# Minibinder variants against a response regulatory domain-containing protein

Target sequence: MTGQAKKILVFSHKAAVRDSIINAVGRRPATDLGKVTYVEADNVADVIAEMDSGEIDLGIFDGEAQPTGGMGLTRQLKHELDDCPPIVVAVRRRDDQWLATWSQAEAVLVHPLDPLTAAETVADVLRNTGVAVPGGLGR

Starting binder: SGVSPAARAKALREAEQLVDRPFRHGREAGQLDEAPRRVRSMAEHFVKFSKRVPAGEKEYLRRVFRERIDRHVAAQ

Structure prediction before any mutation:
């Protein structure tokens, strides 16, 4: 069956971080989901516009993005958008996971990104077709 | 005094979500040293970029956030 391509927004102010996320997740994070395509953003205003557009299926935000980390942006979007797409936050330290829990991100990736784990995480979030997973990260 | 009762109630709900809860999560995660810096940053992000907070209410909200953060820091 021809699958509809999912569109993933990748946010960081650093192109190298966006490239790392895209390379780890890949074009086909799982065979049952078909291909994904990527939209990149390097600033908060573009992220807000894209996430509110109705055309994004999942966001992956750099938790270290400047000027405002991706976790604060995640919390704002979950708080203010009526139908906010699922969001995955990438952090550099496991100790930063407490903020991802607060932000209500659906999942967390920890650098350095493992391609198998990154692809599985994204695939699981996409399969959960717009319903937030209770408890999200951690317990 | 320049904001409606509804705006005041909303500011208190925002402070619970954006200040009180993060401090609780940080305490439970053993991150007390980092929580003030991270919460201040996230609170300022919200004031700057919020789509739902009218421009005339943003300074009130910033003050509510600042006062609430200061109380959490003093209690640690």
């Amino acid at each position: 069956m021809t699958g509809q391509a999912k569109k993933i927004l990748v946010f960081s102010h650093k192109a190298a971080v966006r490239d790392s996320i895209i390379n780890a997740v890949g074009r086909r994070p799982a065979t049952d989901l078909g291909k994904v395509t990527y939209v990149e953003a390097d600033n908060v205003a573009d992220v807000i516009a894209e996430m509110d557009s109705g055309e994004i299926d999942l966001g992956i935000f750099d938790g270290e993005a400047q000027p405002t980390g991706g976790m604060g942006l995640t919390r704002q979007l979950k708080h203010e958008l009526d139908d906010c797409p699922p969001i995955v936050v990438a952090v550099r330290r496991r100790d930063d996971q407490w903020l991802a829990t607060w932000s209500q991100a659906e999942a967390v990736l920890v650098h350095p990104l493992d391609p198998l784990t990154a692809a599985e995480t994204v695939a699981d979030v996409l399969r959960n077709t717009g319903v937030a997973v209770p408890g999200g990260l951690g317990r | 005094s320049g904001v409606s009762p509804a705006a005041r109630a909303k500011a208190l709900r925002e402070a619970e979500q954006l200040v009180d809860r993060p401090f609780r999560h940080g305490r439970e995660a053993g991150q007390l040293d980092e929580a003030p810096r991270r919460v201040r940053s996230m609170a300022e992000h919200f004031v700057k970029f919020s789509k739902r907070v009218p421009a005339g209410e943003k300074e009130y909200l910033r003050r509510v956030f600042r006062e609430r953060i200061d109380r959490h820091v003093a209690a640690q």

All structures and effects on binding described here are computed predictions, not measurements.

## Methionine in place of His25

Methionine in place of His25, in the binder's first helix, is predicted to be strongly beneficial. The histidine lies against target Trp98 and Trp102, whereas the methionine lies against Thr101 and Trp102. A flexible, nonpolar side chain probably suits this largely hydrophobic patch better than a polar ring. This variant becomes the running best.

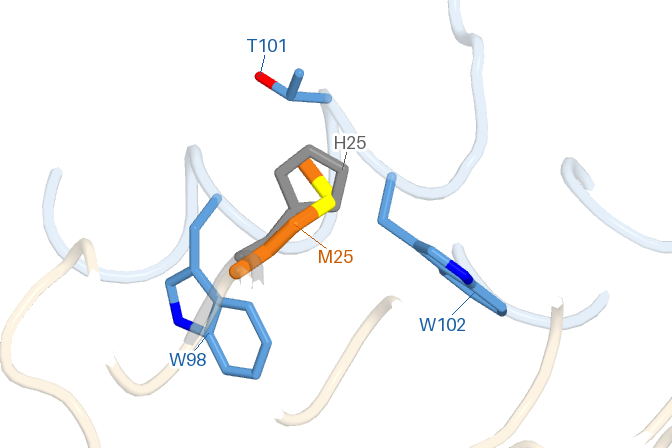
Methionine (orange) in place of His25 (gray), with target Trp98, Thr101 and Trp102 in blue. Here and below, any dashes link polar atoms that lie close in one sampled model; a bond that most other predictions lack is treated as absent in the text.

## Asparagine in place of Ser50

With asparagine in place of Ser50, in the loop after the binder's second helix, the predicted effect is strongly deleterious. The serine hydrogen-bonds to target Glu80. The asparagine cannot be placed reliably, so a poor fit of the larger amide is only a tentative explanation. Ser50 stays.

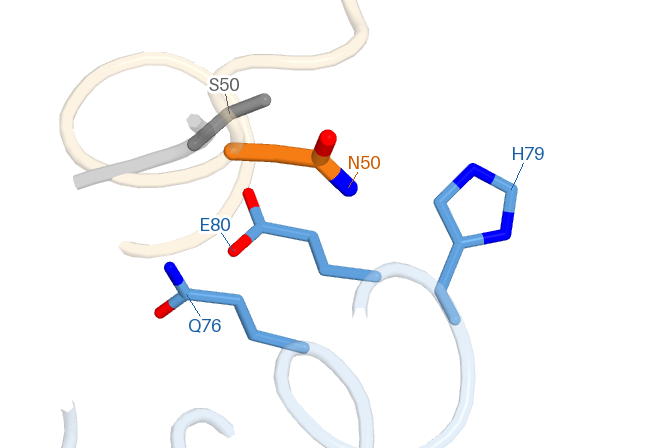
Asparagine in place of Ser50, with target Gln76, His79 and Glu80.

## Threonine in place of His45

Threonine in place of His45, in the binder's second helix, is predicted to be deleterious. The histidine sits among target Val44, Thr68, Leu73 and Gln76, hydrogen-bonding to Thr68 and Gln76. Threonine keeps the Val44 and Thr68 contacts but loses Leu73 and Gln76. New contacts from binder Ser41 and Phe49 apparently do not compensate, and His45 is retained.

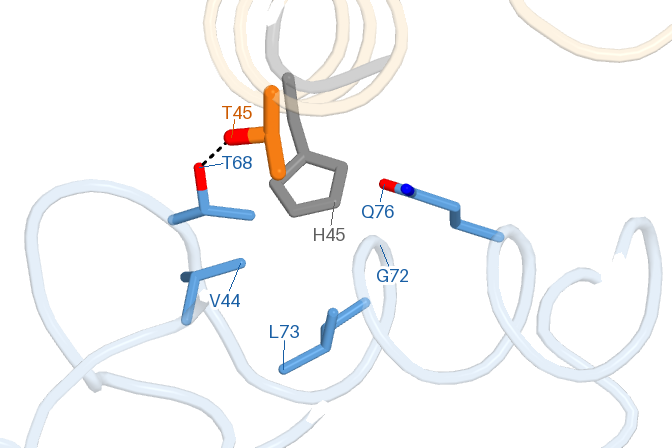
Threonine in place of His45, with target Val44, Thr68, Gly72, Leu73 and Gln76.

## Alanine in place of Gly26

In the binder's first helix, alanine in place of Gly26 is predicted to be deleterious. Glycine only grazes target Trp98, while alanine rests against it. Added contact and alanine's preference for helices would ordinarily help, so the contacts do not explain the result. The change is dropped.

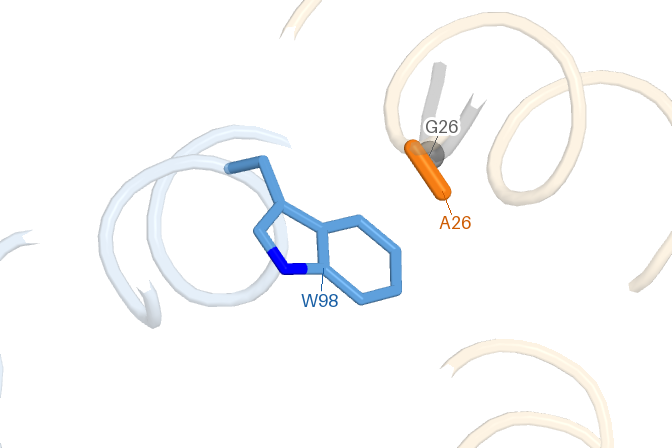
Alanine in place of Gly26, beside target Trp98.

## Phenylalanine in place of Gln31

Phenylalanine in place of Gln31, in the loop between the binder's first two helices, has a deleterious predicted effect. Both residues touch target Asp95 and Trp98, so the ring finds no new partner. A rigid aromatic may suit this partly charged spot less well than a flexible chain. Gln31 remains.

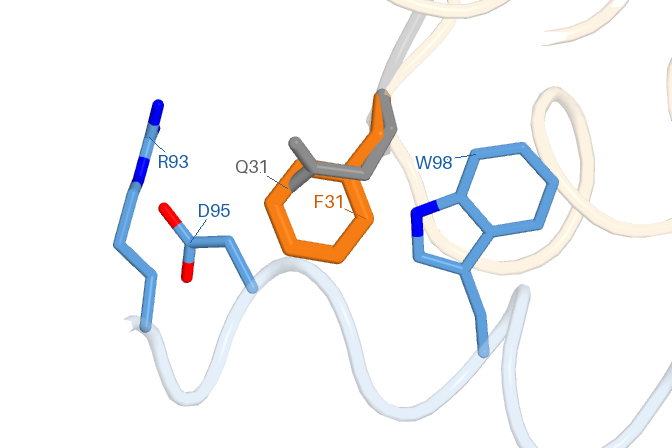
Phenylalanine in place of Gln31, with target Arg93, Asp95 and Trp98.

## Arginine in place of Lys51

Arginine in place of Lys51, in the loop after the binder's second helix, is predicted to be beneficial. The backbone hydrogen bond to target Glu80 persists, while contact with target Ile48 gives way to a salt bridge with Asp52. Arginine's reach and broad charged tip plausibly favor this pairing.

Elsewhere, binder Gln31 gains a hydrogen bond to target Arg93, and binder Ser41 and Glu44 engage target Thr68. Binder Glu14 and Gln17 let go of target His79 and Arg75, respectively, so the salt bridge may be only part of the effect. Arg51 joins the running best.

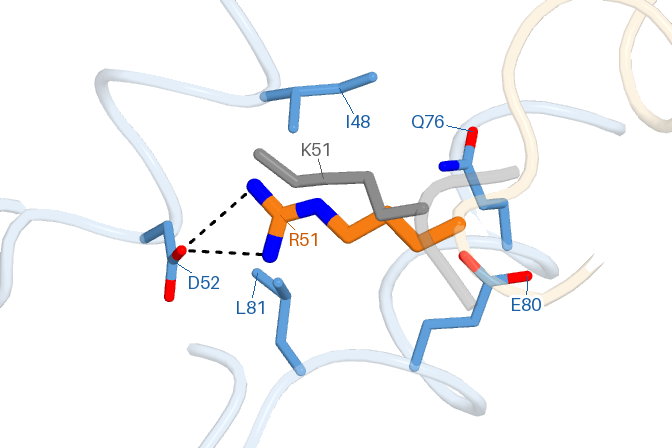
Arginine in place of Lys51, with target Ile48, Asp52, Gln76, Glu80 and Leu81.

## Aspartate in place of Tyr60

The variant with aspartate in place of Tyr60, in the binder's third helix, is predicted to be deleterious. Neither residue makes lasting contact with the target. At the interface, binder Arg51 picks up target Ile48 and binder Glu44 leaves target Thr68, which offers no clear explanation. Exchanging a large aromatic for a short acid may unsettle the binder's own fold. Tyr60 is kept.

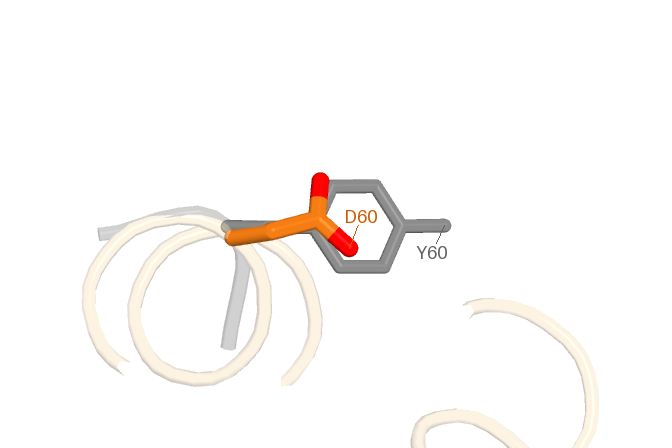
Aspartate in place of Tyr60, with no target residue near enough to show.

## Methionine in place of Ala35

Methionine in place of Ala35, in the binder's second helix, is predicted to be deleterious. Alanine hardly reaches target Trp98, whereas methionine settles against it, as binder Met25 now does too. Among other shifts, binder Glu14 gains a salt bridge to target Arg75 and binder Glu44 loses target Thr68. These mostly added contacts leave the outcome unexplained, and Ala35 stays.

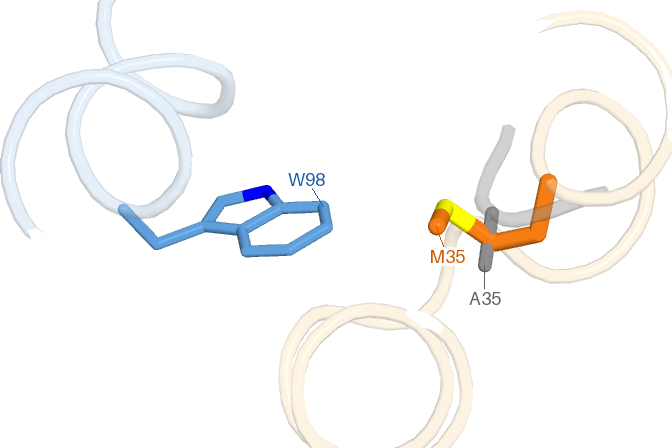
Methionine in place of Ala35, beside target Trp98.

## Serine in place of Pro22

For serine in place of Pro22, in the binder's first helix, the prediction is strongly deleterious. Serine keeps proline's contact with target Trp102 and even adds a hydrogen bond to it. However, binder Gln17 loses its backbone hydrogen bond to Trp102, binder Gln31 and Met42 also lose contacts, and binder Arg21 comes near the like-charged target Arg75. Proline's rigid ring may set a local shape on which these interactions depend. The running best keeps Pro22.

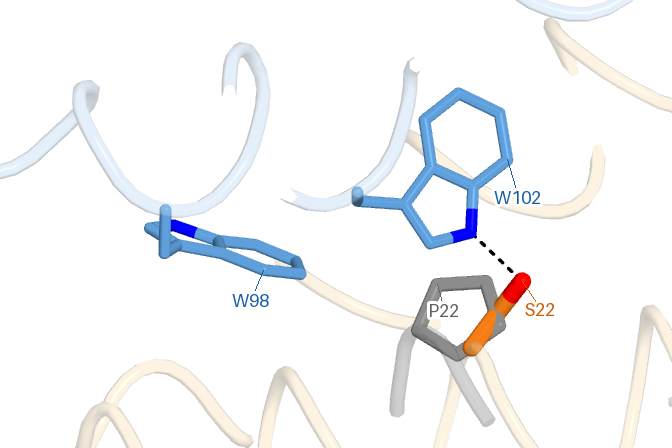
Serine in place of Pro22, with target Trp98 and Trp102.

## Isoleucine in place of Met42

Isoleucine in place of Met42, in the binder's second helix, is predicted to be beneficial. Methionine touches target Gly72, Leu99 and Trp102, and isoleucine retains only Leu99 and Trp102. The gain may come from a less flexible side chain giving up less freedom as it meets this hydrophobic surface. Ile42 is carried forward.

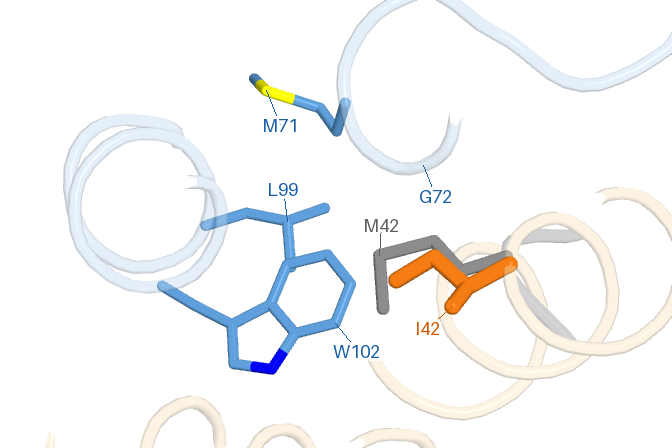
Isoleucine in place of Met42, with target Met71, Gly72, Leu99 and Trp102.

## Isoleucine in place of Gln17 and phenylalanine in place of Leu18

Together, isoleucine in place of Gln17 and phenylalanine in place of Leu18, both in the binder's first helix, are predicted to be beneficial. Position 17 trades glutamine's hydrogen bond to target Arg75, present in some models, for packing against it, and keeps its backbone hydrogen bond to target Trp102. Where leucine meets only Trp102, phenylalanine also spans target Arg75, Gln76 and His79. Binder Glu14 regains His79, although binder Arg38 loses a salt bridge to target Glu64.

Broader packing across two target helices is a plausible cause, but neither change can be credited alone. Both enter the running best.

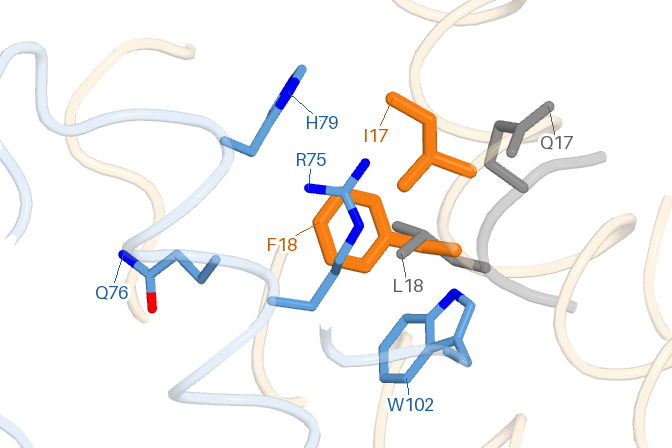
Isoleucine in place of Gln17 and phenylalanine in place of Leu18, with target Arg75, Gln76, His79 and Trp102.

## Isoleucine in place of both Phe18 and Ala29

Isoleucine in place of both Phe18 and Ala29, in the binder's first helix, is predicted to be deleterious. Ile18 only brushes target Arg75 and Trp102 and no longer reaches Gln76 or His79. Position 29 contacts target Trp98 either way. Losing the ring's coverage seems the likelier cause, though extra bulk at 29 could contribute. Neither change is kept.

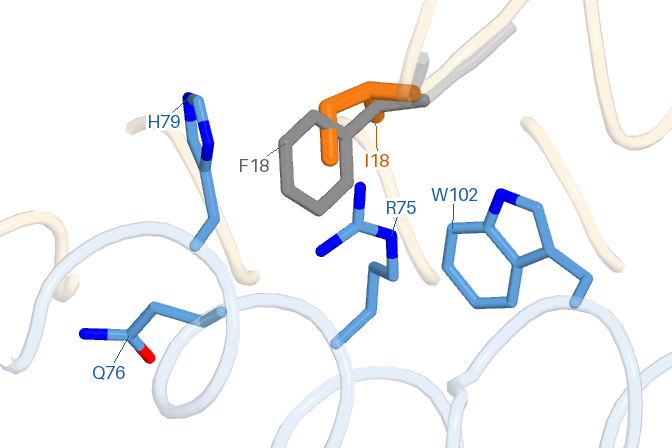
Isoleucine in place of Phe18, with target Arg75, Gln76, His79 and Trp102.

## Leucine in place of Glu14 and serine in place of His45

Combining leucine in place of Glu14, in the binder's first helix, with serine in place of His45 is predicted to be neutral. Leucine touches target His79 without glutamate's hydrogen bond. Serine still hydrogen-bonds to target Thr68 but gives up Val44, Leu73 and Gln76, and binder Phe18 and Phe46 lose target His79.

The contacts do not explain why these losses are tolerated when threonine at 45 is not, and the two changes may offset each other. The running best is unchanged.

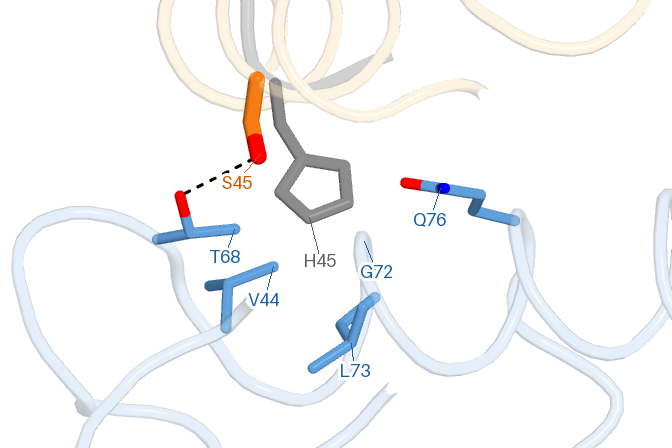
Serine in place of His45, with target Val44, Thr68, Gly72, Leu73 and Gln76.

## Aspartate in place of Ile17 and tyrosine in place of His45

Aspartate in place of binder Ile17, paired with tyrosine in place of His45, is predicted to be deleterious. Aspartate forms a salt bridge with target Arg75, where isoleucine simply packs, and preserves the backbone bond to target Trp102. Tyrosine lies against target Pro67 and Thr68, without histidine's hydrogen bonds or its contacts with Val44 and Leu73. The larger ring may not fit the same site, but the aspartate could also carry a cost. Both changes are set aside.

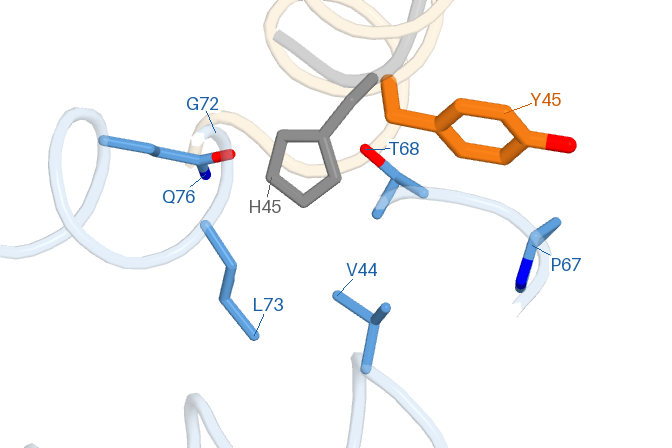
Tyrosine in place of His45, with target Val44, Pro67, Thr68, Gly72, Leu73 and Gln76.

## Arginine in place of Ala35

With arginine in place of binder Ala35, the predicted effect is neutral. Arginine lies against target Trp98, which alanine only skims. A long side chain can evidently fit here, but as with methionine, reaching Trp98 brings no predicted gain. Ala35 remains.

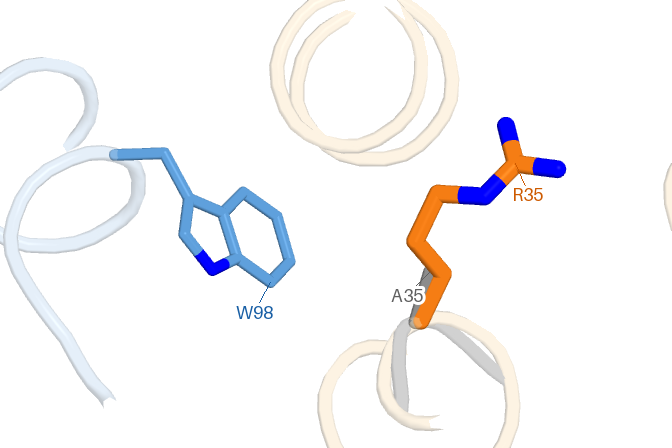
Arginine in place of Ala35, beside target Trp98.

## Aspartate in place of Glu14

Aspartate in place of binder Glu14 is predicted to be neutral. The shorter acid keeps the hydrogen bond to target His79 but loses the packing against it, which suggests that this packing contributes little. The running best retains Glu14.

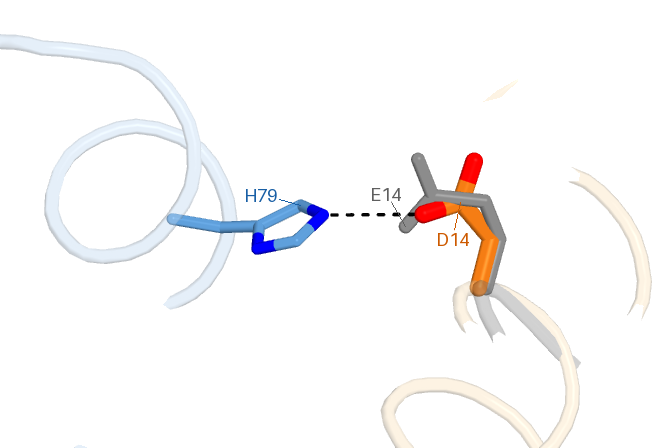
Aspartate in place of Glu14, beside target His79.

## Arginine in place of Glu14 and methionine in place of Gln31

The prediction for arginine in place of binder Glu14 together with methionine in place of Gln31 is neutral. Arginine loses the hydrogen bond to target His79 and scarcely contacts it. Methionine keeps glutamine's contact with target Trp98 and adds Asp95. Either both changes matter little or their effects cancel, and neither is adopted.

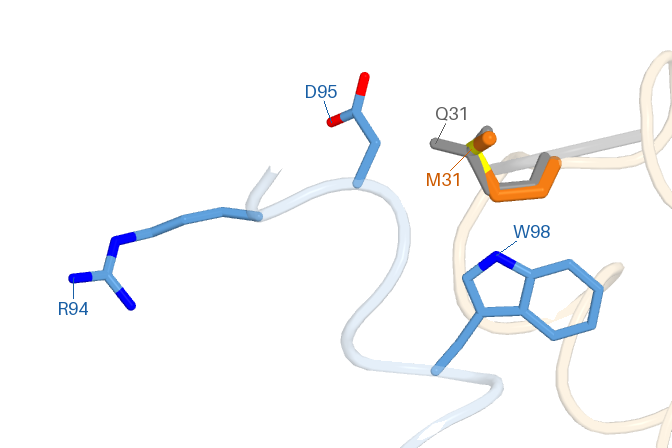
Methionine in place of Gln31, with target Arg94, Asp95 and Trp98.

## The best design and what the predictions favor

Best design overall: SGVSPAARAKALREAEIFVDRPFRMGREAGQLDEAPRRVRSIAEHFVKFSRRVPAGEKEYLRRVFRERIDRHVAAQ

This design carries Ile17, Phe18, Met25, Ile42 and Arg51. As a set, these changes are predicted to be strongly beneficial relative to the start, and the interface is modelled with confidence.

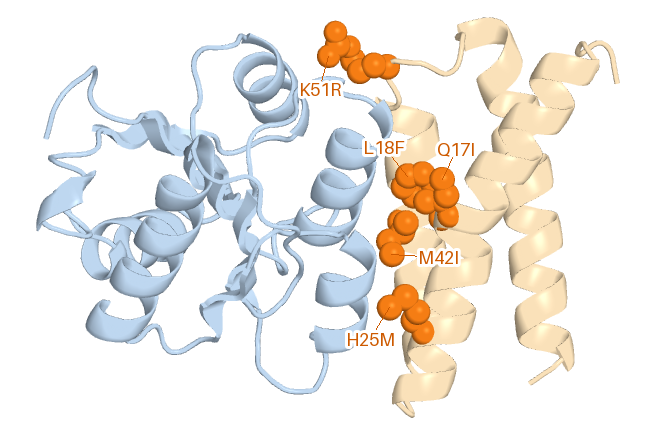
The final complex, with the target pale blue, the binder pale orange and side chains that differ from the start as orange spheres.

The predictions favor nonpolar side chains around target Trp102: methionine at binder position 25, proline at 22 and isoleucine at 42. Binder Ile17 and Phe18, supported as a pair, extend this surface toward target Arg75, Gln76 and His79.

Facing the target's acidic Asp52, Glu80 and Asp82, they favor a polar, positively charged binder loop, with a small hydrogen-bonding serine at 50 and arginine at 51. Binder Arg52 pairs with target Asp82, binder Arg38 pairs with target Asp96, and binder Phe46 and Phe49 supply aromatic packing, although no variant tests these positions.

At binder position 45, histidine is the best-supported choice, combining packing with hydrogen bonds to target Thr68 and Gln76, though serine is tolerated alongside Leu14. Position 14 itself appears permissive.

The predictions argue against serine at binder position 22 and asparagine at 50 most strongly, and also against threonine at 45 and aspartate at 60, even though the latter lies outside the interface. Adding bulk toward target Trp98 from binder positions 26, 29, 31 or 35 is predicted to be neutral or deleterious in every variant that includes it.